A minibinder against an archaeal DNA polymerase sliding clamp

The surface covered by the binder consisted mostly of loops, with a few strand residues among them. It offered a nonpolar patch of methionine, proline, leucine and valine, interspersed with serines and basic side chains. The target was an archaeal DNA polymerase sliding clamp, and the binder was a helical protein of 65 residues.

Target sequence: MSFKVVSSNLEAWRALADALAGLVEEASFEVSPEGISLRAMDPSRVAMVSLTWTSASFEEYSCGSSTTISIRVDDLRKVMKRADKKDKVTMELGEGNLTFRLRNGYEREFVVPLVEAGEALRPLPKLSFNVQAKILQRSLRKLLEDVEAISDHITLSARQDSIEFSGKSELGRVRARLTTSDPDLLELIVKEPSEATYSLEYLADFVKSVKPAEVATLEFSSKMPIKLSFPLDERGSLMEFYLAPRME

Starting binder: MLDKYDLKDAEDIQKAMEELLKEYGKEEAYKILKEKAKEAFKDDPENEDKKENILEDIKFMFGVK

Predicted structure:
């Protein structure tokens, strides 16, 4: 079995490592000739990250046949912490290990042990959403940070031409409303007015992890899970996040 | 109320949940949907994996551990 990839997109690697660290201790890459996929769900089973990393996104991509490669997330994070933004990342499967090579000038090699794969995650439910919003990632991050200053949860409320983010506590109230005339809101589709509340800890942590993305697509319906989508590049690679709603 | 939904089908589970939430609180809607889904698989032992997937989908959608 052979598998080797060369990537110049260090920011995608860091985003993945950071997002995984917020959810799990071990992660499994499902590799195939078409690319790399991964799904991870936190132990409380309320949040999930999904990665689709197409083979076209890599400078070099070699995969003999499909297999699962499992490692500790902490090991991945330690490797990515040593990388500079200009490093090319080589990842290559060996016997019982996974080798990362970071090259910008001279080459550094990090060998991490494979761990046993856990049970495969079941398919995510097919969800349909009444609201779809495309928002600048920086603006979404700031909105979440503003609400996080006073609340541990955030309520999203969408109507035909606006979406509002709000939180309240004994410390006060924060409201941020974007309308279809705001340049930071690139798209808003509302099939039915919808409102749902989510844990800000999970949501804010994930959005902070995907800093390189320029645009976030967010989808939800009243009292249903929220889906966030962040393109990693223009070649079809995508990171997705699902979060169950909160009572409130 | 749920008679028009195929509770072995993932898309119908979401629709059933949305309908229940119009009338019931979140905890009661979860209990109702969970039990109705179990009943849908009662005489269908060959689909145990599908049943478990549906029940886990329901837990996730309601945010239940």
């Amino acid at each position: 079995m052979s598998f080797k990839v060369v990537s110049s997109n260090l920011e995608a690697w860091r985003a993945l490592a950071d997002a995984l660290a917020g959810l799990v201790e071990e992660a499994s890459f499902e590799v195939s000739p078409e690319g790399i996929s991964l799904r991870a769900m936190d132990p409380s089973r309320v949040a999930m990250v999904s990665l689709t990393w197409t083979s076209a996104s890599f400078e070099e991509y070699s995969c003999g046949s499909s297999t699962t490669i499992s490692i500790r997330v902490d090991d991945l994070r330690k490797v990515m912490k040593r990388a500079d933004k200009k490093d090319k990342v080589t990842m290559e499967l060996g016997e019982g290990n996974l080798t990362f090579r970071l090259r910008n000038g001279y080459e550094r090699e990090f060998v991490v042990p494979l761990v046993e794969a856990g049970e495969a995650l079941r398919p995510l439910p097919k969800l349909s959403f009444n609201v779809q919003a495309k928002i600048l990632q920086r603006s979404l991050r700031k909105l979440l940070e503003d609400v996080e200053a006073i609340s541990d949860h955030i309520t999203l409320s969408a109507r035909q031409d606006s979406i509002e983010f709000s939180g309240k506590s004994e410390l006060g109230r924060v409201r941020a409303r974007l309308t279809t005339s705001d340049p930071d809101l690139l798209e808003l589709i509302v099939k039915e007015p919808s409102e749902a509340t989510y844990s800000l800890e999970y949501l804010a942590d994930f959005v902070k992890s995907v800093k390189p993305a320029e645009v976030a697509t967010l989808e939800f319906s009243s009292k249903m899970p929220i889906k966030l989508s962040f393109p990693l590049d223009e070649r079809g690679s995508l990171m997705e996040f699902y979060l169950a709603p909160r009572m409130e | 109320m749920l008679d028009k939904y195929d509770l072995k089908d993932a898309e119908d589970i979401q629709k059933a949940m949305e309908e229940l939430l119009k009338e019931y609180g979140k905890e009661e809607a979860y209990k109702i949907l969970k039990e109705k889904a179990k009943e849908a698989f009662k005489d269908d032992p060959e689909n145990e994996d599908k049943k478990e997937n549906i029940l886990e989908d329901i837990k996730f959608m309601f945010g239940v551990k």

All structures and binding outcomes described here were computed, not measured. Each design was made from the best one so far, the current lead, and compared with it.

According to the structural model, K26D increased binding to the target. Lys26, on the binder's second helix, had rested against the target's Met247. Aspartate kept that contact, formed a salt bridge with the target's Lys223 and hydrogen-bonded to the backbone of its Glu248. Pairing with the lysine apparently outweighed the nearby negative charge of Glu248. This design became the current lead.

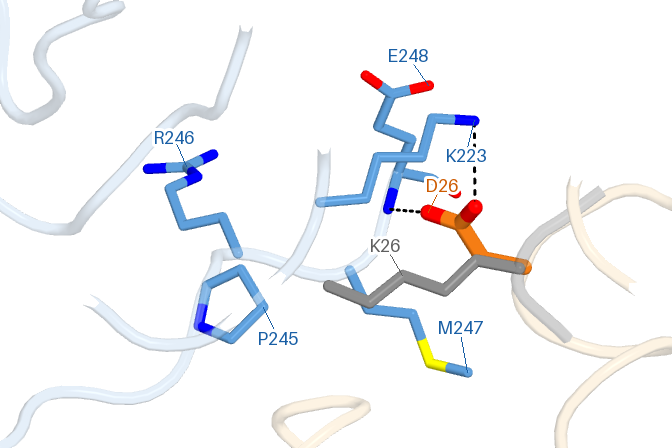
K26D near the target's Lys223, Met247 and Glu248, with the old side chain gray, the new one orange and target residues blue. Throughout, dashed lines are the polar contacts of just the one model drawn; a bond that most other predictions lack is treated as absent in the text.

Against the current lead, D57E was predicted to bind far more weakly. Asp57, on the binder's third helix, lay against the target's Pro125. With glutamate, the complex could not be modelled reliably. Since the charge was unchanged, the extra methylene group may have been too much for the site.

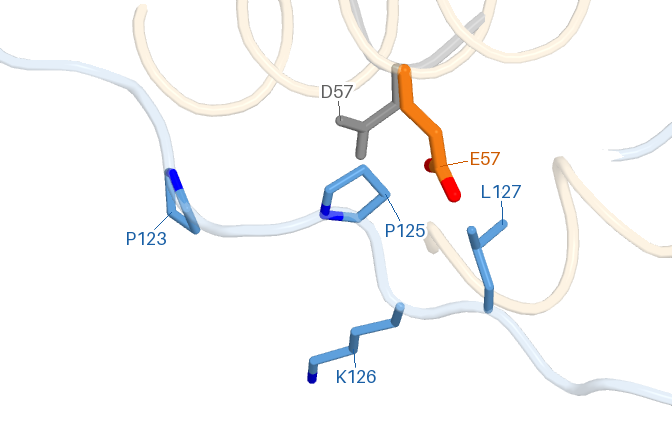
D57E, overlaid on the earlier design's pose, near the target's Pro123, Pro125 and Leu127.

A10E+M61V was likely a setback. The binder's Ala10, on the first helix, had made no lasting contact, and glutamate only grazed the target's Leu124, Pro125 and Lys126. On the third helix, Met61 had touched the target's Leu127 and Pro225, whereas valine met Met224 and Pro225. Neither mutation could be blamed individually.

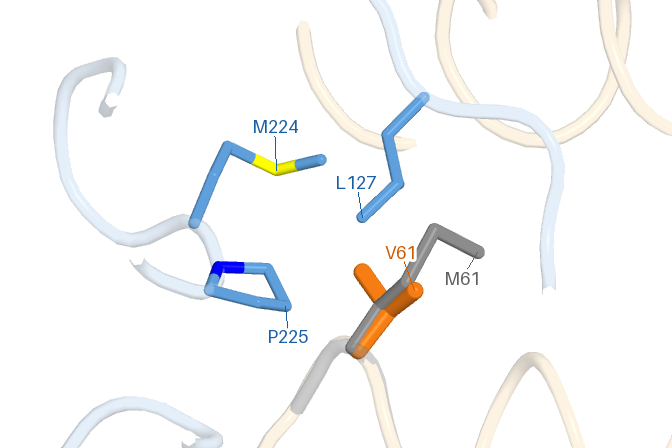
M61V beside the target's Leu127, Met224 and Pro225.

The computed effect of E56H+K65R on binding was essentially null. Histidine on the binder's third helix stayed against the target's Arg122 but lost the salt bridge that Glu56 had made with the target's Arg45. At the binder's terminus, arginine settled on the target's Val46, which lysine had only brushed. Either both mutations mattered little or their effects cancelled, and neither was kept.

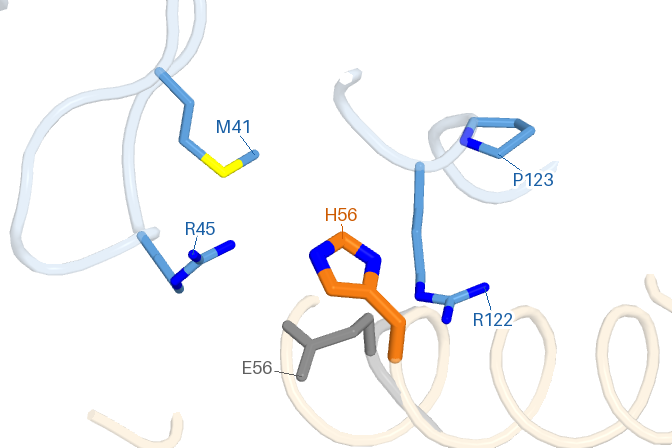
E56H near the target's Met41, Arg45 and Arg122.

With M61S, the binder's predicted hold was neither tighter nor looser. Serine still touched the target's Pro225 but gave up Leu127. A large nonpolar side chain thus seemed dispensable here, which cast suspicion on Glu10 in the earlier pair, although branched valine might have carried its own cost. Met61 stayed.

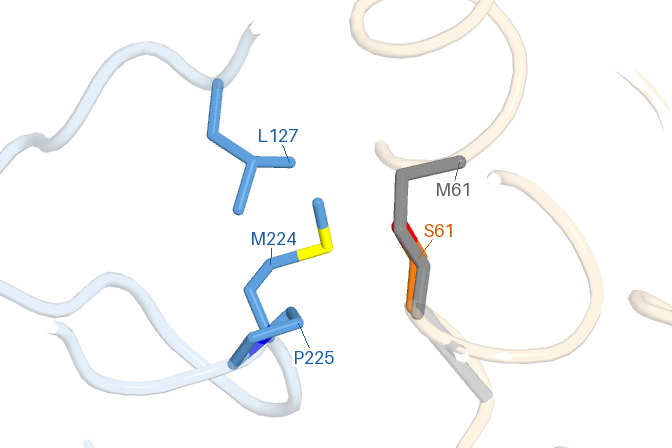
M61S beside the target's Leu127, Met224 and Pro225.

In the model, K8Y strengthened binding. Neither lysine nor tyrosine at this binder loop position made steady contact with the target. Elsewhere, the binder's Asn53 gained a backbone hydrogen bond with the target's Arg122, while some packing was lost. The contacts gave no clear explanation, but the design became the current lead.

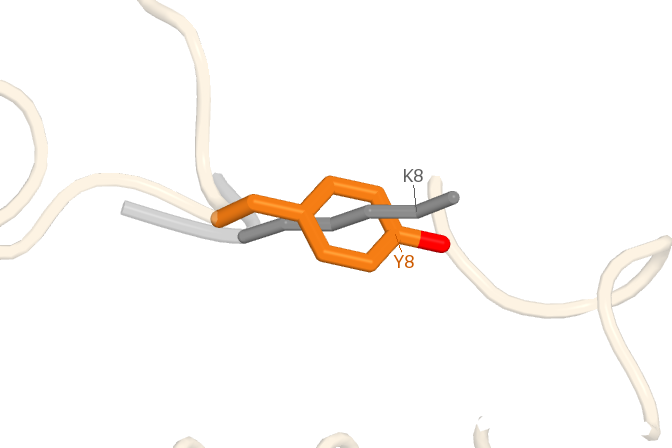
K8Y, with no target residue close enough to be drawn.

E27K and the current lead were equivalent in predicted binding. Glu27, on the binder's second helix, had skimmed the target's Met247, and lysine lay more fully against it. With no charged partner involved, the reversal seemed to matter little, and it was not retained.

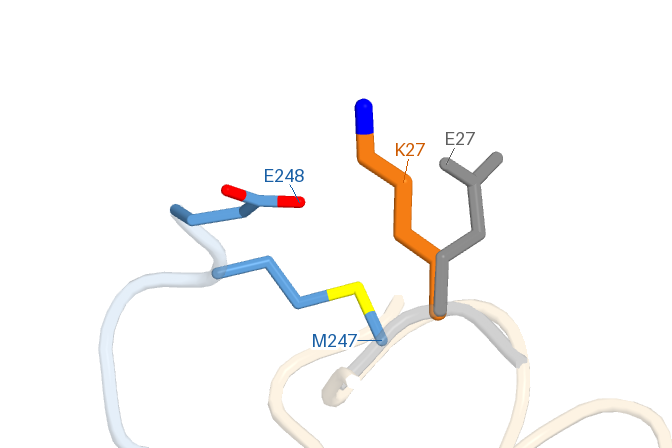
E27K beside the target's Met247 and Glu248.

M17K was likely an improvement. Met17, on the binder's first helix, had leaned on the target's Met224. Lysine preserved this contact, added packing against the target's Lys223 and hydrogen-bonded to that residue's backbone. Its hydrocarbon stem could plausibly stand in for methionine while its amino group reached a carbonyl oxygen. This design became the current lead.

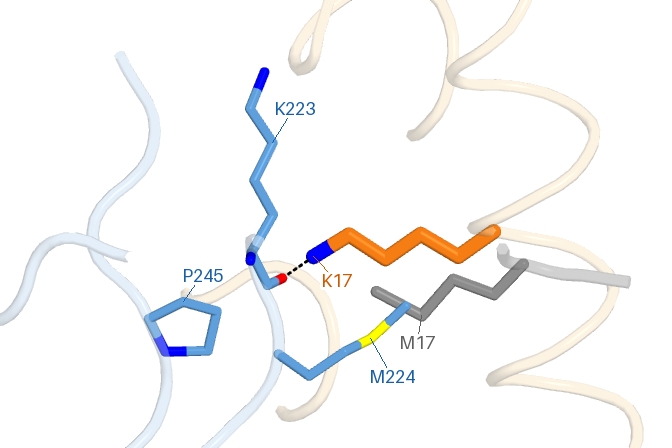
M17K near the target's Lys223, Met224 and Pro245.

For F60L, the calculated effect on binding was unfavorable. Phe60, on the binder's third helix, had occupied a nonpolar pocket formed by the target's Met41, Val46, Leu124, Pro125, Pro225, Leu243 and Ala244. Leucine reached only Pro125. Although hydrophobic, it was probably too small to replace the broad ring.

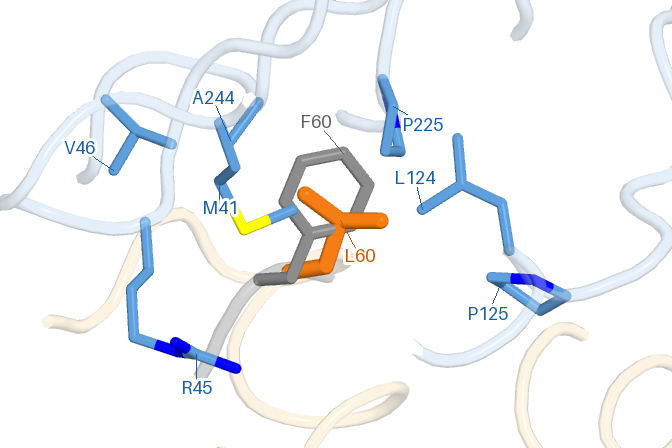
F60L among the target's Met41, Val46, Leu124, Pro125, Pro225 and Ala244.

Q14L made the modelled hold much looser. Gln14, on the binder's first helix, had hydrogen-bonded to both the backbone and side chain of the target's Ser128 while touching Met224. Leucine nestled against the target's Leu127 and Met224, but its side chain could form no hydrogen bonds. The added nonpolar contact apparently could not replace the amide's polar ones.

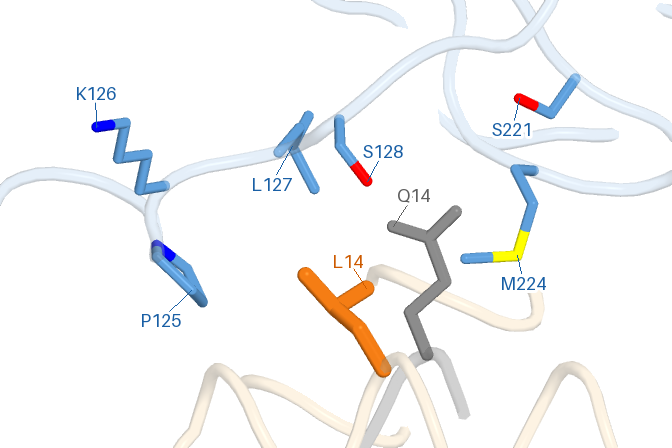
Q14L near the target's Leu127, Ser128 and Met224.

According to the model, F62Y sharply decreased binding. Phe62, on the binder's third helix, had lightly touched the target's Pro245 and Met247. Tyrosine pressed against Met247, and packing shifted around the binder's Phe60 and Met61. The hydroxyl may have been hard to accommodate, but the contacts did not account for so large a loss.

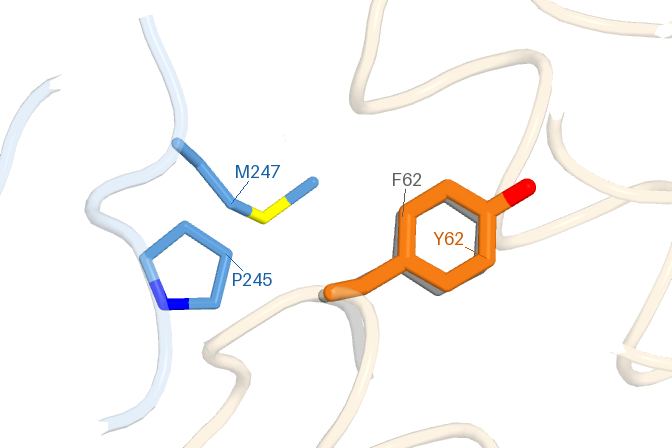
F62Y beside the target's Pro245 and Met247.

Compared with the current lead, E18Q was expected to bind about equally well. Glu18, on the binder's first helix, had lain against the target's Met224, whereas glutamine hydrogen-bonded to the backbone of the target's Ser222. Exchanging one contact for another brought no evident advantage, and Glu18 stayed.

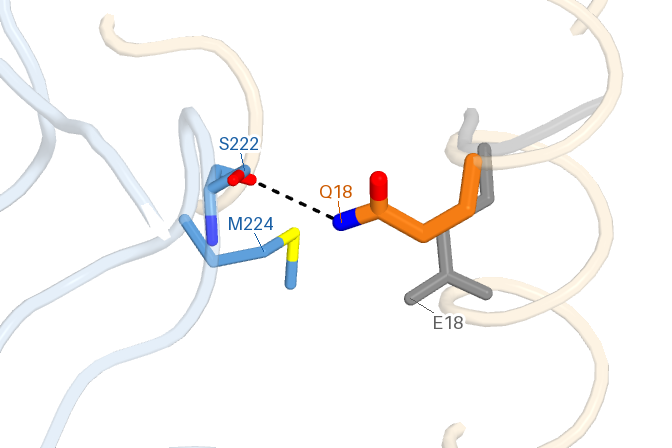
E18Q near the target's Ser222 and Met224.

D57W was likely a severe setback. In the current lead, the binder's Asp57 formed a salt bridge with the target's Arg122 and touched Pro125. Tryptophan removed the charge, added much bulk and left the binder's placement uncertain. Together with the glutamate result, this suggested a site with little tolerance for anything longer than aspartate.

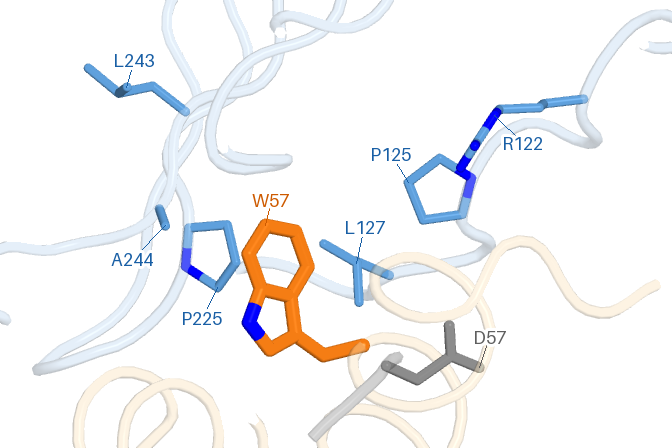
D57W near the target's Arg122, Pro125, Leu127 and Pro225.

Tried again, now alongside Tyr8 and Lys17, E27K had a negligible predicted effect on binding. Glutamate and lysine both rested on the target's Met247, and the binder's Tyr30 gained contact with it too. The position again seemed indifferent to the sign of its charge, and the current lead stood.

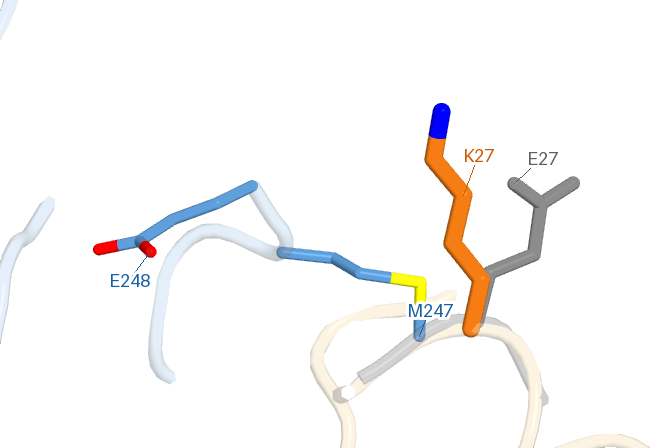
E27K next to the target's Met247 and Glu248.

D6N+A10S tightened the predicted hold. Binder loop position 6 made no steady target contact as either aspartate or asparagine. Ala10 by now lay against the target's Pro125 and Lys126. Serine kept the proline contact and hydrogen-bonded to the backbone of Lys126, while the binder's Glu11 came to rest on that lysine. A small hydroxyl-bearing residue plausibly suited this exposed backbone, but the two mutations were never tested apart. Both were kept.

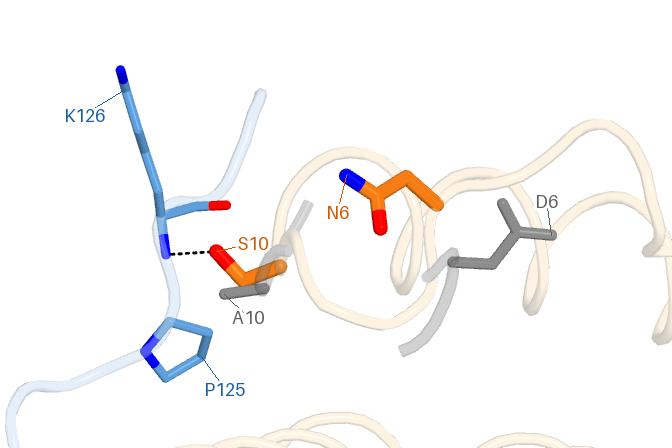
A10S and D6N, shown with the target's Pro125 and Lys126.

The best design overall therefore carried D6N+K8Y+A10S+M17K+K26D. It was predicted to bind far better than the starting binder, and its interface was modelled with confidence.

Final binder: MLDKYNLYDSEDIQKAKEELLKEYGDEEAYKILKEKAKEAFKDDPENEDKKENILEDIKFMFGVK

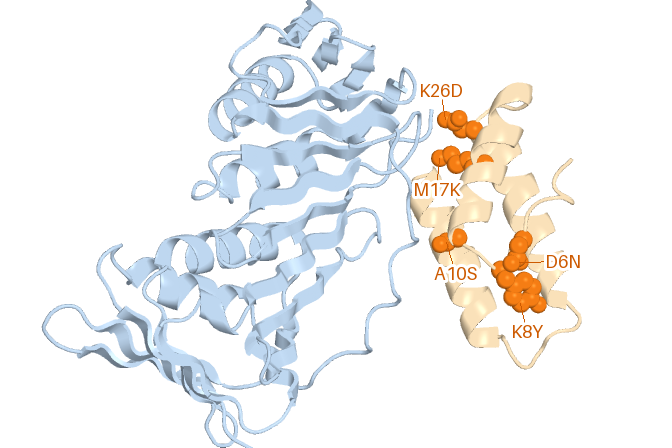
The final complex, with the target pale blue, the binder pale orange and side chains that differ from the start as orange spheres.

Taken together, the predictions favored a binder with an aromatic anchor and well-placed polar groups around it. Binder position 60 called for phenylalanine in the pocket around the target's Met41, Val46 and Pro225, position 14 for glutamine bonded to the target's Ser128, and position 57 for a short aspartate by the target's Pro125 and Arg122. Lysine at 17 and aspartate at 26 suited the backbone and charge, respectively, of the target's Lys223. Tyr8 was favored for unclear reasons, and Ser10 only in company with Asn6.

Binder positions 18, 27 and 61 each tolerated a substitution, as did 56 and 65 together. The predictions argued against enlarging Asp57, shrinking Phe60 to leucine, making Gln14 nonpolar, adding a hydroxyl to Phe62, or combining Glu10 with Val61.